Client: What is the target, and where does the binder sit?

Consultant: It is a winged helix-turn-helix transcriptional regulator from Actinomycetes, possibly just one domain of it. The site is a largely helical surface with hydrophobic side chains among polar ones. All structures and binding outcomes here are computed, not measured.

Client: The target sequence is: MAAMFKALADPVRLRLLSRVASHPNGEACVCDIADVGVSQPTVSHHLKKLREAGLLTSERRATWVYYRPAPGVLASLGEFLADTEKAGKEEISPAARAS

The starting minibinder, our first incumbent, is: SDEELLKEYAKATKKEVQENPEPFFNIFNAGLVEFVKKRPKMSKKEAKKLFDKSFKRFARFLRKLGVSKKELKRAFKKRKKKFLKAIEEARKNQ

Predicted complex (target, then binder):
């Protein structure tokens, strides 16, 4: 988690991940996410940083590159946001709570 | 602690929060949708309670960064609808 938030400490990287993560089909063409107020070389730099941090994967299809959240990234984020330990105790199985 | 992780996240993205909080809400929804998708036995009622609790915690954090109660109340309504719709659609394809 801490490494994920460090990688997202840049407004451009935050916008890029946000656009990929919210895209309807679970993946986004670079053309749909790249308009974030900086040059194309700068976008490519940030996408590389997100890939290197393990937050995105990419696939080239003909002339376009498509991005997806890396396996498990959204799940890890969901567990953090849901506070899984506390939420699980209160919501999923009250009768099975250890405490 | 969870609060410390959220503080680091917000501190690093403070300007973005102040100018446009939508990326934070997008990421919140995407993460929570994925959490519920991995738990197909979770009822719609349970998913609603999870959203309310998780959003309340997230909203307290955003309030400390200057996001108004009015803006958070509007985001809550919009994001809850979007969250429930996404789960419904995911379950249709099972």
């Amino acid at each position: 988690m801490a490494a994920m938030f460090k990688a997202l400490a840049d407004p451009v990287r935050l916008r890029l991940l946000s656009r990929v993560a919210s895209h309807p089909n679970g993946e986004a063409c670079v053309c749909d996410i790249a308009d974030v107020g900086v040059s194309q070389p700068t976008v490519s730099h940030h996408l590389k940083k997100l890939r290197e941090a393990g937050l995105l994967t990419s696939e080239r299809r003909a002339t376009w590159v498509y991005y997806r959240p890396a396996p498990g990234v959204l799940a890890s984020l969901g567990e953090f946001l849901a506070d899984t330990e506390k939420a699980g105790k209160e919501e999923i199985s009250p009768a099975a709570r250890a405490s | 602690s969870d609060e410390e992780l959220l503080k680091e996240y917000a501190k690093a993205t403070k300007k973005e929060v102040q100018e446009n909080p939508e990326p934070f809400f997008n990421i919140f929804n995407a993460g929570l949708v994925e959490f519920v998708k991995k738990r197909p036995k979770m009822s719609k009622k349970e998913a609603k309670k999870l959203f309310d609790k998780s959003f309340k915690r997230f909203a307290r954090f955003l309030r400390k960064l200057g996001v108004s109660k009015k803006e958070l109340k509007r985001a809550f309504k919009k994001r809850k609808k979007k969250f429930l719709k996404a789960i419904e659609e995911a379950r249709k394809n099972q």

Rate D2L/E46N as a modification to the binder. Neither D2 in helix 1 nor E46 in helix 4 keeps contact with the target.

Consultant: Neutral, by prediction, so the incumbent stays. L2 reaches the target's F5 and F80, and binder L5 also meets F5, while N46 stays clear. The extra hydrophobic contact brings no evident benefit.

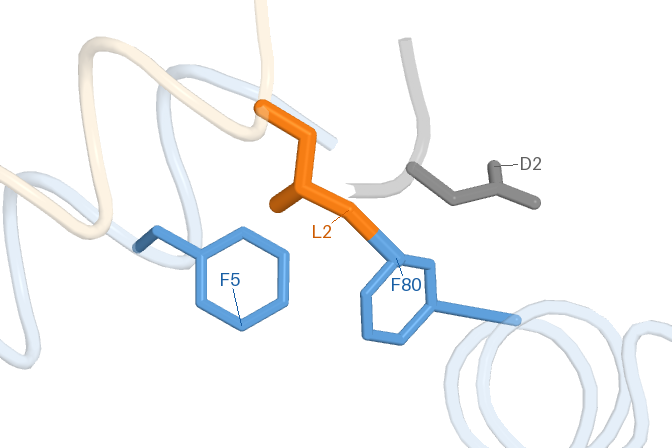
D2L beside target F5 and F80, with the old binder laid onto the new pose, the old side chain gray, the new one orange and target residues blue. The close-ups each come from a single predicted structure, whose polar contacts are dashed; some don't hold up in repeat predictions, and the text doesn't count them.

Client: Can you tell me whether F28M/F35D improves or worsens binding? In helix 3, F28 rests on target L81, and F35 on target G78, E79 and A82.

Consultant: It is predicted to worsen it greatly, and the mutant has no reliable placement. Trading a ring for a negative charge near target E79 is a plausible cause, though F28M may contribute.

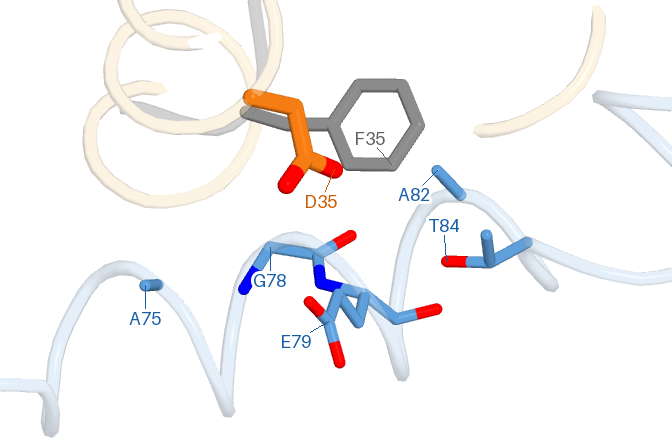
F35D laid onto the earlier pose, near target G78, E79 and A82.

Client: Characterise the outcome of L50F. This helix 4 leucine lies against target A82.

Consultant: Impaired binding is expected. The pose is too uncertain to read contacts from, but a ring may be too bulky for the space leucine fills.

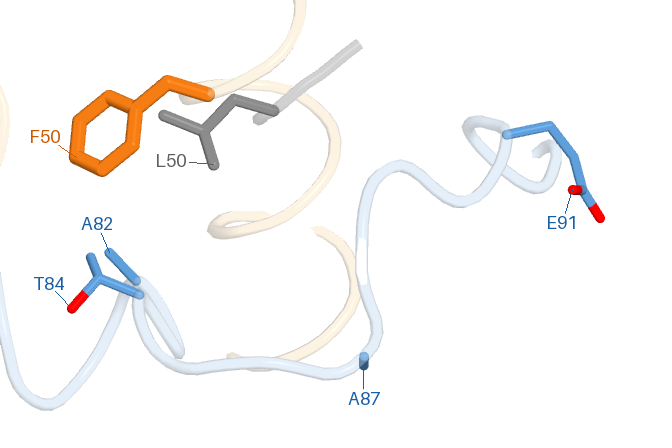
L50F with target A82, T84, A87 and E91.

Client: Rate T13D/N26T/F35N. Loop residue T13 touches target A9, N26 in helix 3 hydrogen-bonds to target S18 and touches S22, and F35 covers target G78, E79 and A82.

Consultant: Harmful, the prediction says, with no dependable pose. Losing the F35 ring could explain it, but the three mutations cannot be separated here.

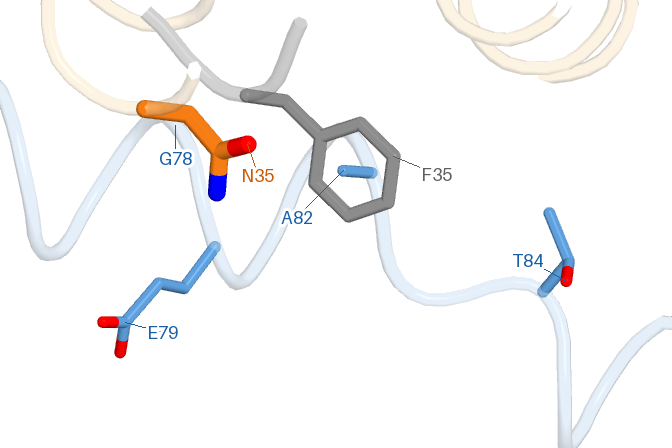
F35N with target G78, E79, A82 and T84.

Client: Does G31L improve or worsen binding? This helix 3 glycine grazes target L74, L77, G78 and L81.

Consultant: It worsens predicted binding and leaves the placement unresolved. Having no side chain probably lets glycine bring the helices close, where leucine would wedge them apart.

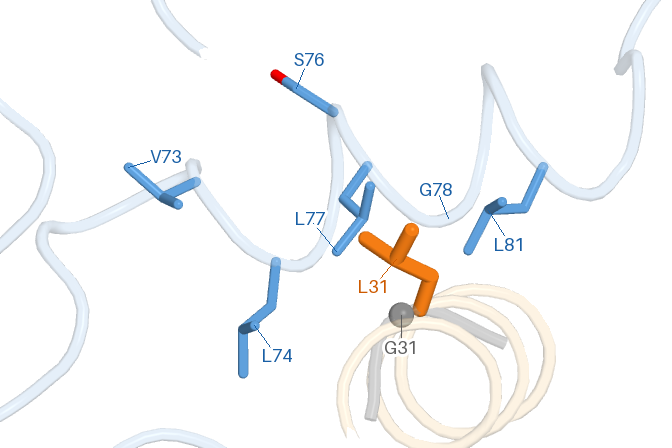
G31L laid onto the earlier pose, among target L74, L77, G78 and L81.

Client: Characterise E4K/F35K/K48E. E4 in helix 1 and K48 in helix 4 have no lasting target contact, while F35 sits over target G78, E79 and A82.

Consultant: Impaired binding, as modelled. K35 forms a salt bridge with target E79, but the binder shifts. Despite some new contacts, its I27, F28 and L32 lose target L77, L81 and A82 respectively. A charge pair seems a poor replacement for that hydrophobic packing.

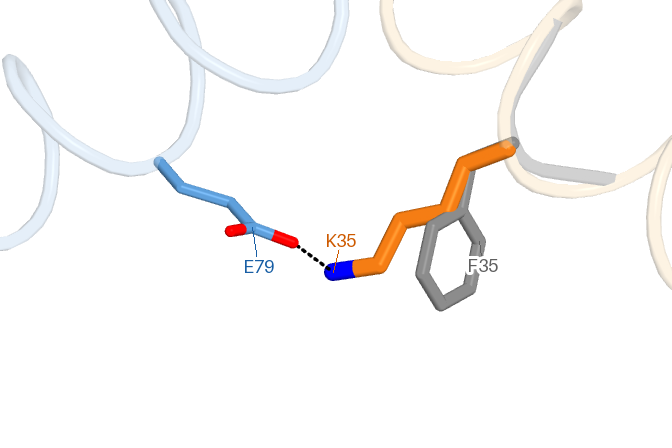
F35K and target E79, with the old binder laid onto the new pose.

Client: Rate R57W. In helix 4, R57 hydrogen-bonds to the backbone of target F80 and leans on D83.

Consultant: Beneficial, by prediction, and this mutant becomes the incumbent. W57 lies against target F80, K86 and A87. The pose shifts, bringing binder D2 to target M1 and F80, and binder E3 to target K86. The broad indole probably buries enough surface to outweigh the lost hydrogen bond.

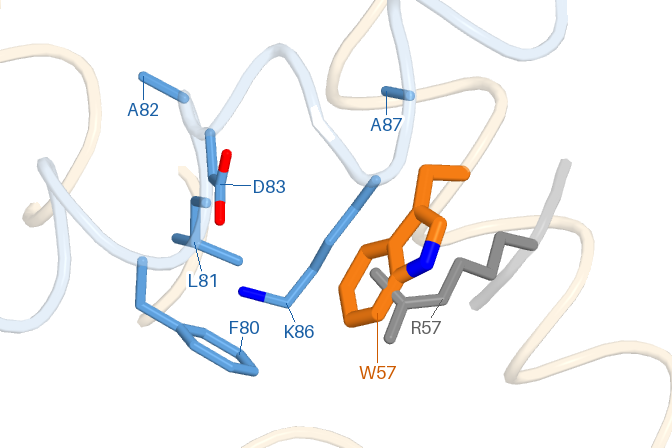
R57W with target F80, D83, K86 and A87.

Client: Can you tell me whether F58A improves or worsens binding? F58, also in helix 4, only brushes target L81.

Consultant: Neither; the prediction looks neutral, and the incumbent stays. A58 has no stable contact. Binder P23 gains a backbone hydrogen bond to target S18 and binder A30 meets target L74, while those D2 and E3 contacts disappear. The ring appears dispensable.

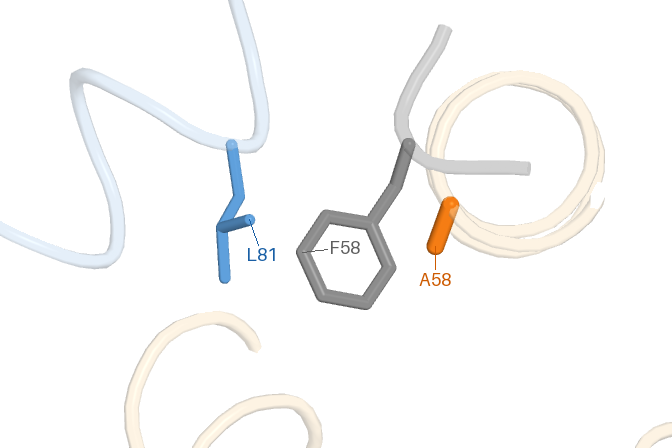
F58A beside target L81.

Client: Characterise R60I. This helix 4 arginine forms a salt bridge with target E90.

Consultant: Impaired binding is predicted. I60 does not engage the target, and helix 1 loses contacts, although W57 gains target T84. Isoleucine has neither arginine's reach nor its charge, so the missing bridge is the likely cost.

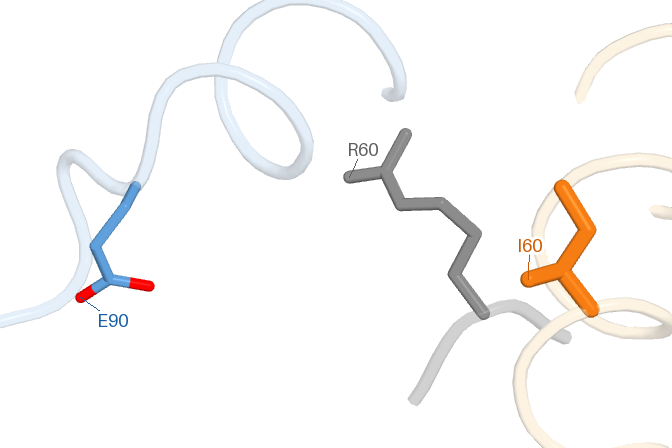
R60I beside target E90.

Client: Rate E4K/Y9F, both in helix 1. E4 makes no regular contact, and Y9 touches target F5, K6 and A9.

Consultant: Beneficial, as computed, so both carry forward. F9 settles on target F5 and L8, K4 stays free, and binder I27 picks up target L14, while some contacts near the binder's N-terminus go. Dropping the hydroxyl may suit this nonpolar patch, but the charge reversal could also matter.

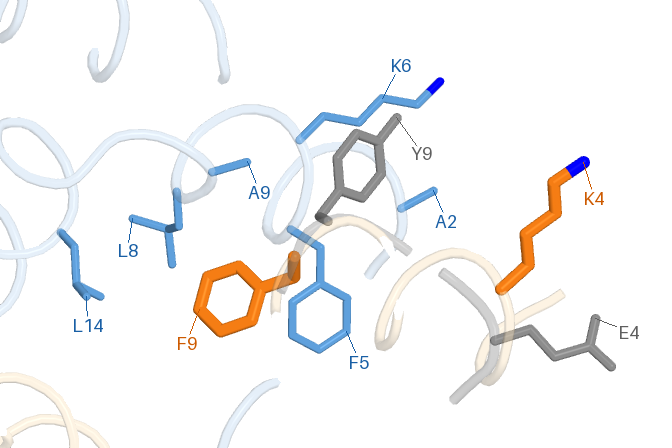
Y9F and E4K with target A2, F5, K6, L8 and A9.

Client: Does A12F/T13D/K38R improve or worsen binding? In the loop, A12 touches target A9, and T13 skims target L8, A9 and L14. K38 in helix 3 rests on target A75.

Consultant: It improves predicted binding, giving a new incumbent. F12 spreads over target A9, D10, P11 and L14, D13 has no settled contact, and R38 keeps target A75. Binder L5 trades target A2 for F80. The ring's wider coverage is an attractive explanation, though nothing isolates it.

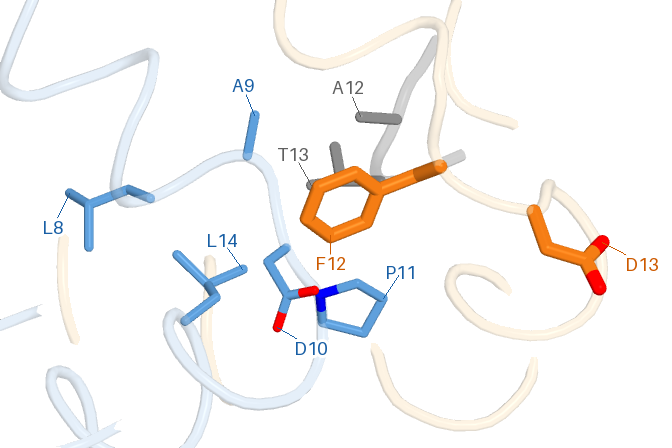
A12F and T13D with target L8, A9, D10, P11 and L14.

Client: Characterise D2F/N26Y. D2 now just grazes target K86, while N26 hydrogen-bonds to target S18 and touches S22.

Consultant: Impaired binding is expected. F2 finds no partner, and Y26 touches both serines without the hydrogen bond. Binder E16 loses its salt bridge to target R15, and I27 loses target L14. A compact amide may suit these serines better than a large ring.

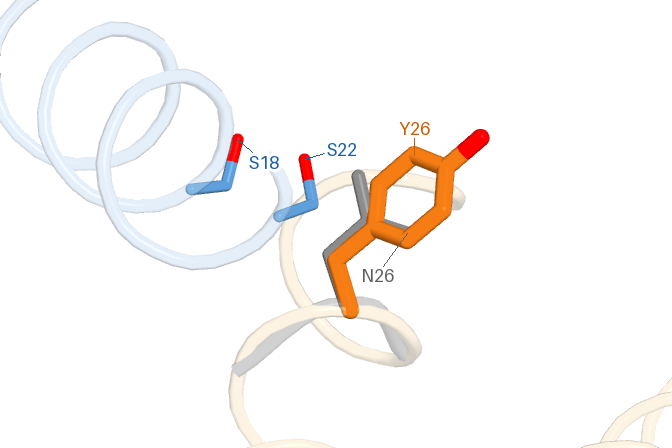
N26Y with target S18 and S22.

Client: Rate F12L/R38F/S54W. F12 covers target A9, D10, P11 and L14, R38 touches target A75, and S54 in helix 4 hydrogen-bonds to the backbone of target L81.

Consultant: Very harmful, by prediction. L12 keeps the ring's partners except target L14, and neither F38 nor W54 holds onto the target. Binder I27 loses target L14 and L77, and L32 loses target A82. The damage may be cumulative, with the new rings replacing useful contacts with none.

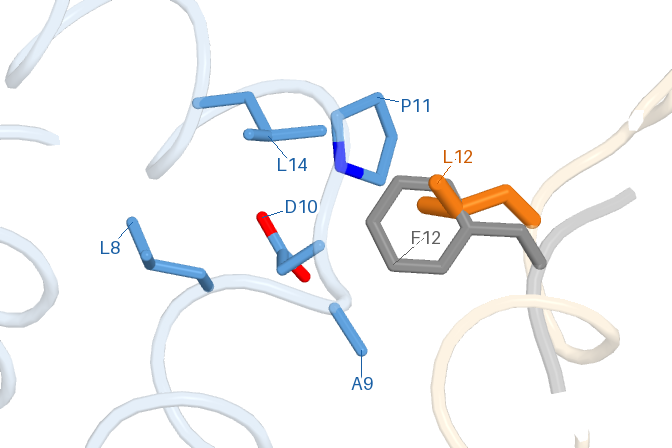
F12L with target A9, D10, P11 and L14.

Client: Can you tell me whether F58E improves or worsens binding? In the incumbent, F58 rests against target L81.

Consultant: It is predicted to improve it, and the mutant takes over. E58 only skims L81. Binder F12 gains target F5 and L8 while leaving D10, F28 gains target F5, and F9 leaves target L8 and A9. Since alanine looks neutral here in an earlier incumbent, removing the ring may not be the whole story. Glutamate may encourage the repacking, but its own contacts do not explain the gain.

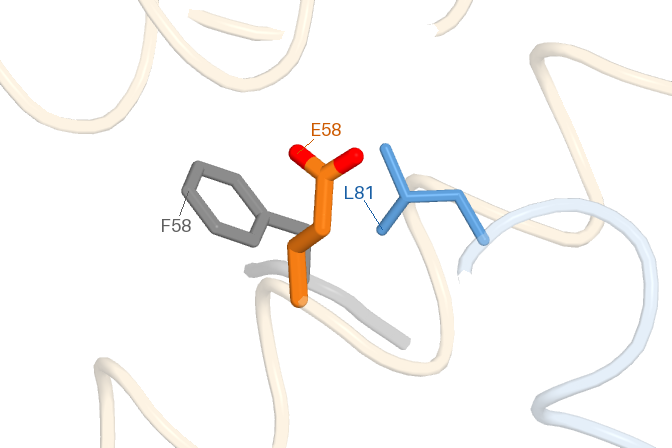
F58E beside target L81.

Client: Characterise F28Y/F35W. F28 now touches target F5 and L81, and F35 still covers target G78, E79 and A82.

Consultant: Severely impaired binding, as modelled. Both new rings keep those partners, and Y28 adds target L77, so the contacts do not account for it. A buried hydroxyl or an oversized indole might strain a close fit.

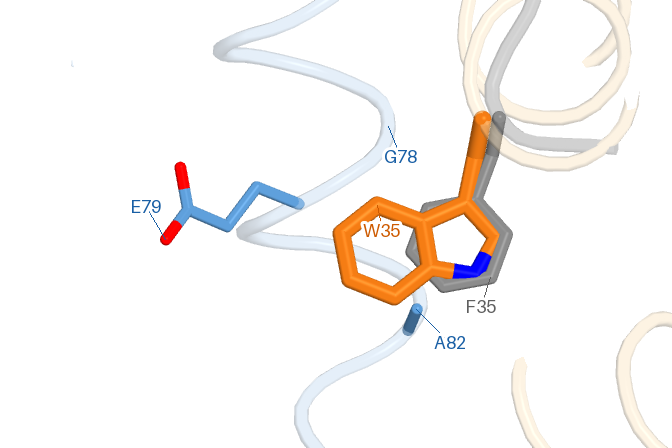
F35W with target G78, E79 and A82.

Client: Rate E16N. In helix 2, E16 lies on target P11 and forms a salt bridge with R15.

Consultant: Neutral, by prediction, so E16 stays. N16 keeps target P11 without the bridge, and binder F61 gains target F5. The charge pair seems inessential, at least with a polar replacement.

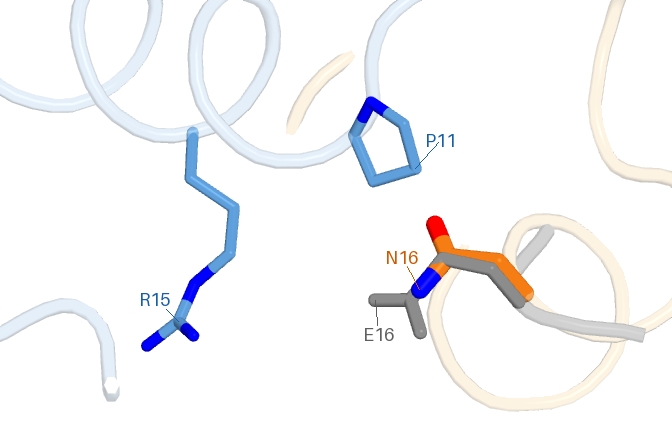
E16N with target P11 and R15.

Client: Does E16D/F76Y improve or worsen binding? E16 has those same partners, and F76 in helix 5 has no persistent target contact.

Consultant: It improves computed binding, and both mutations join the incumbent. D16 retains target P11 and the R15 bridge, while Y76 stays off the interface. Binder D13 gains target P11 and W57 gains target F5, although binder K11 comes near the like-charged target K6. The shorter acid may draw this region closer, but an indirect effect of Y76 remains possible.

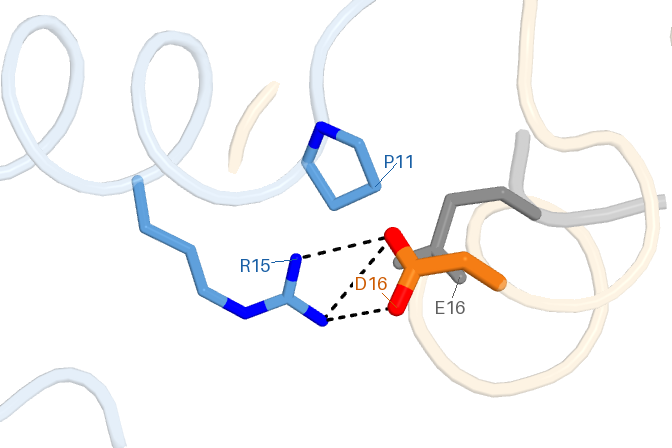
E16D with target P11 and R15.

Client: Characterise D16L/L65I. D16 touches target P11 and pairs with R15, while L65 in helix 4 does not engage the target.

Consultant: Impaired binding is predicted. L16 keeps target P11 but cannot bridge, and I65 remains uninvolved. Binder F12 loses target F5 and L8, though K11 moves away from target K6. Asparagine drops the bridge without apparent cost, so the trouble may be a nonpolar group beside arginine, or L65I itself.

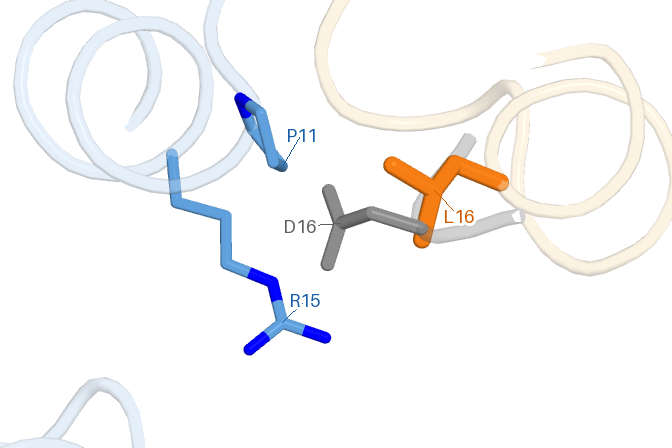
D16L with target P11 and R15.

Client: Rate D16L/F35N/W57Y. D16 meets target P11 and R15, F35 covers target G78, E79 and A82, and W57 lies against target F5, F80, L81 and T84.

Consultant: Very harmful, the prediction says. The binder shifts, L16 keeps only target P11, N35 hardly reaches target A75 and E79, and Y57 moves to target A82, E85 and K86. New contacts from binder D2, L6 and E34 do not compensate. Disturbing two aromatic anchors together probably unseats the interface, though each mutation's share is unknown.

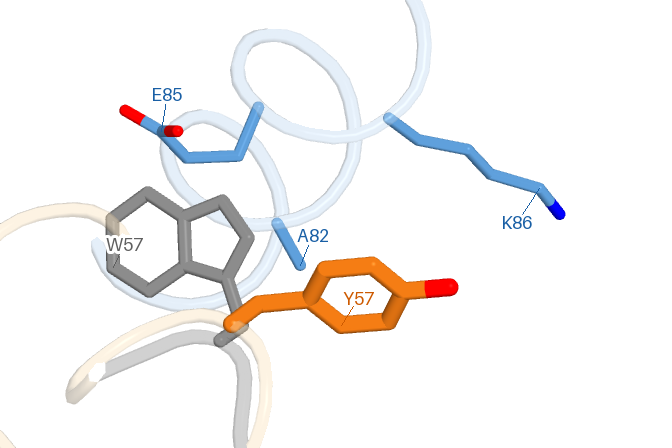
W57Y with target A82, E85 and K86, the old binder laid onto the new pose.

Client: Which design comes out best overall?

Consultant: The incumbent carrying E4K/Y9F/A12F/T13D/E16D/K38R/R57W/F58E/F76Y. Its predicted binding is far better than the starting design's, and its interface is modelled with confidence.

Its sequence is: SDEKLLKEFAKFDKKDVQENPEPFFNIFNAGLVEFVKRRPKMSKKEAKKLFDKSFKWEARFLRKLGVSKKELKRAYKKRKKKFLKAIEEARKNQ

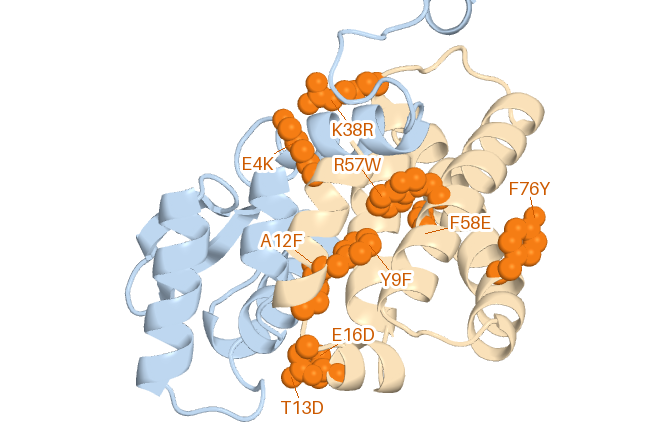
The whole final complex, with the target pale blue, the binder pale orange and side chains that differ from the start as orange spheres.

Client: What does this target want from a binder?

Consultant: The predictions favor aromatic cover for the target's F5, L8, F80 and L81, supplied by binder F12, F28, W57 and F61. Of these, only tryptophan at 57 shows its benefit as a single mutation. Binder helix 3 carries much of the rest, with P23, F24 and I27 along target L14 to S18, tiny G31 where the helices approach, and F35 over target G78, E79 and A82. Every mutant replacing F35 fares worse, though each carries other mutations too.

Around that core, they favor polar binder residues: N26 for target S18, arginine at 60, and a polar side chain at 16 near target R15, aspartate in the best design. At binder position 58, glutamate is preferred to phenylalanine. They disfavor extra bulk at 31 and 50 and, less certainly, large rings at 26, 38 and 54 or leucine at 16. Even conservative aromatic swaps at 28 and 35 deserve caution, since keeping the same contacts does not guarantee the same predicted binding.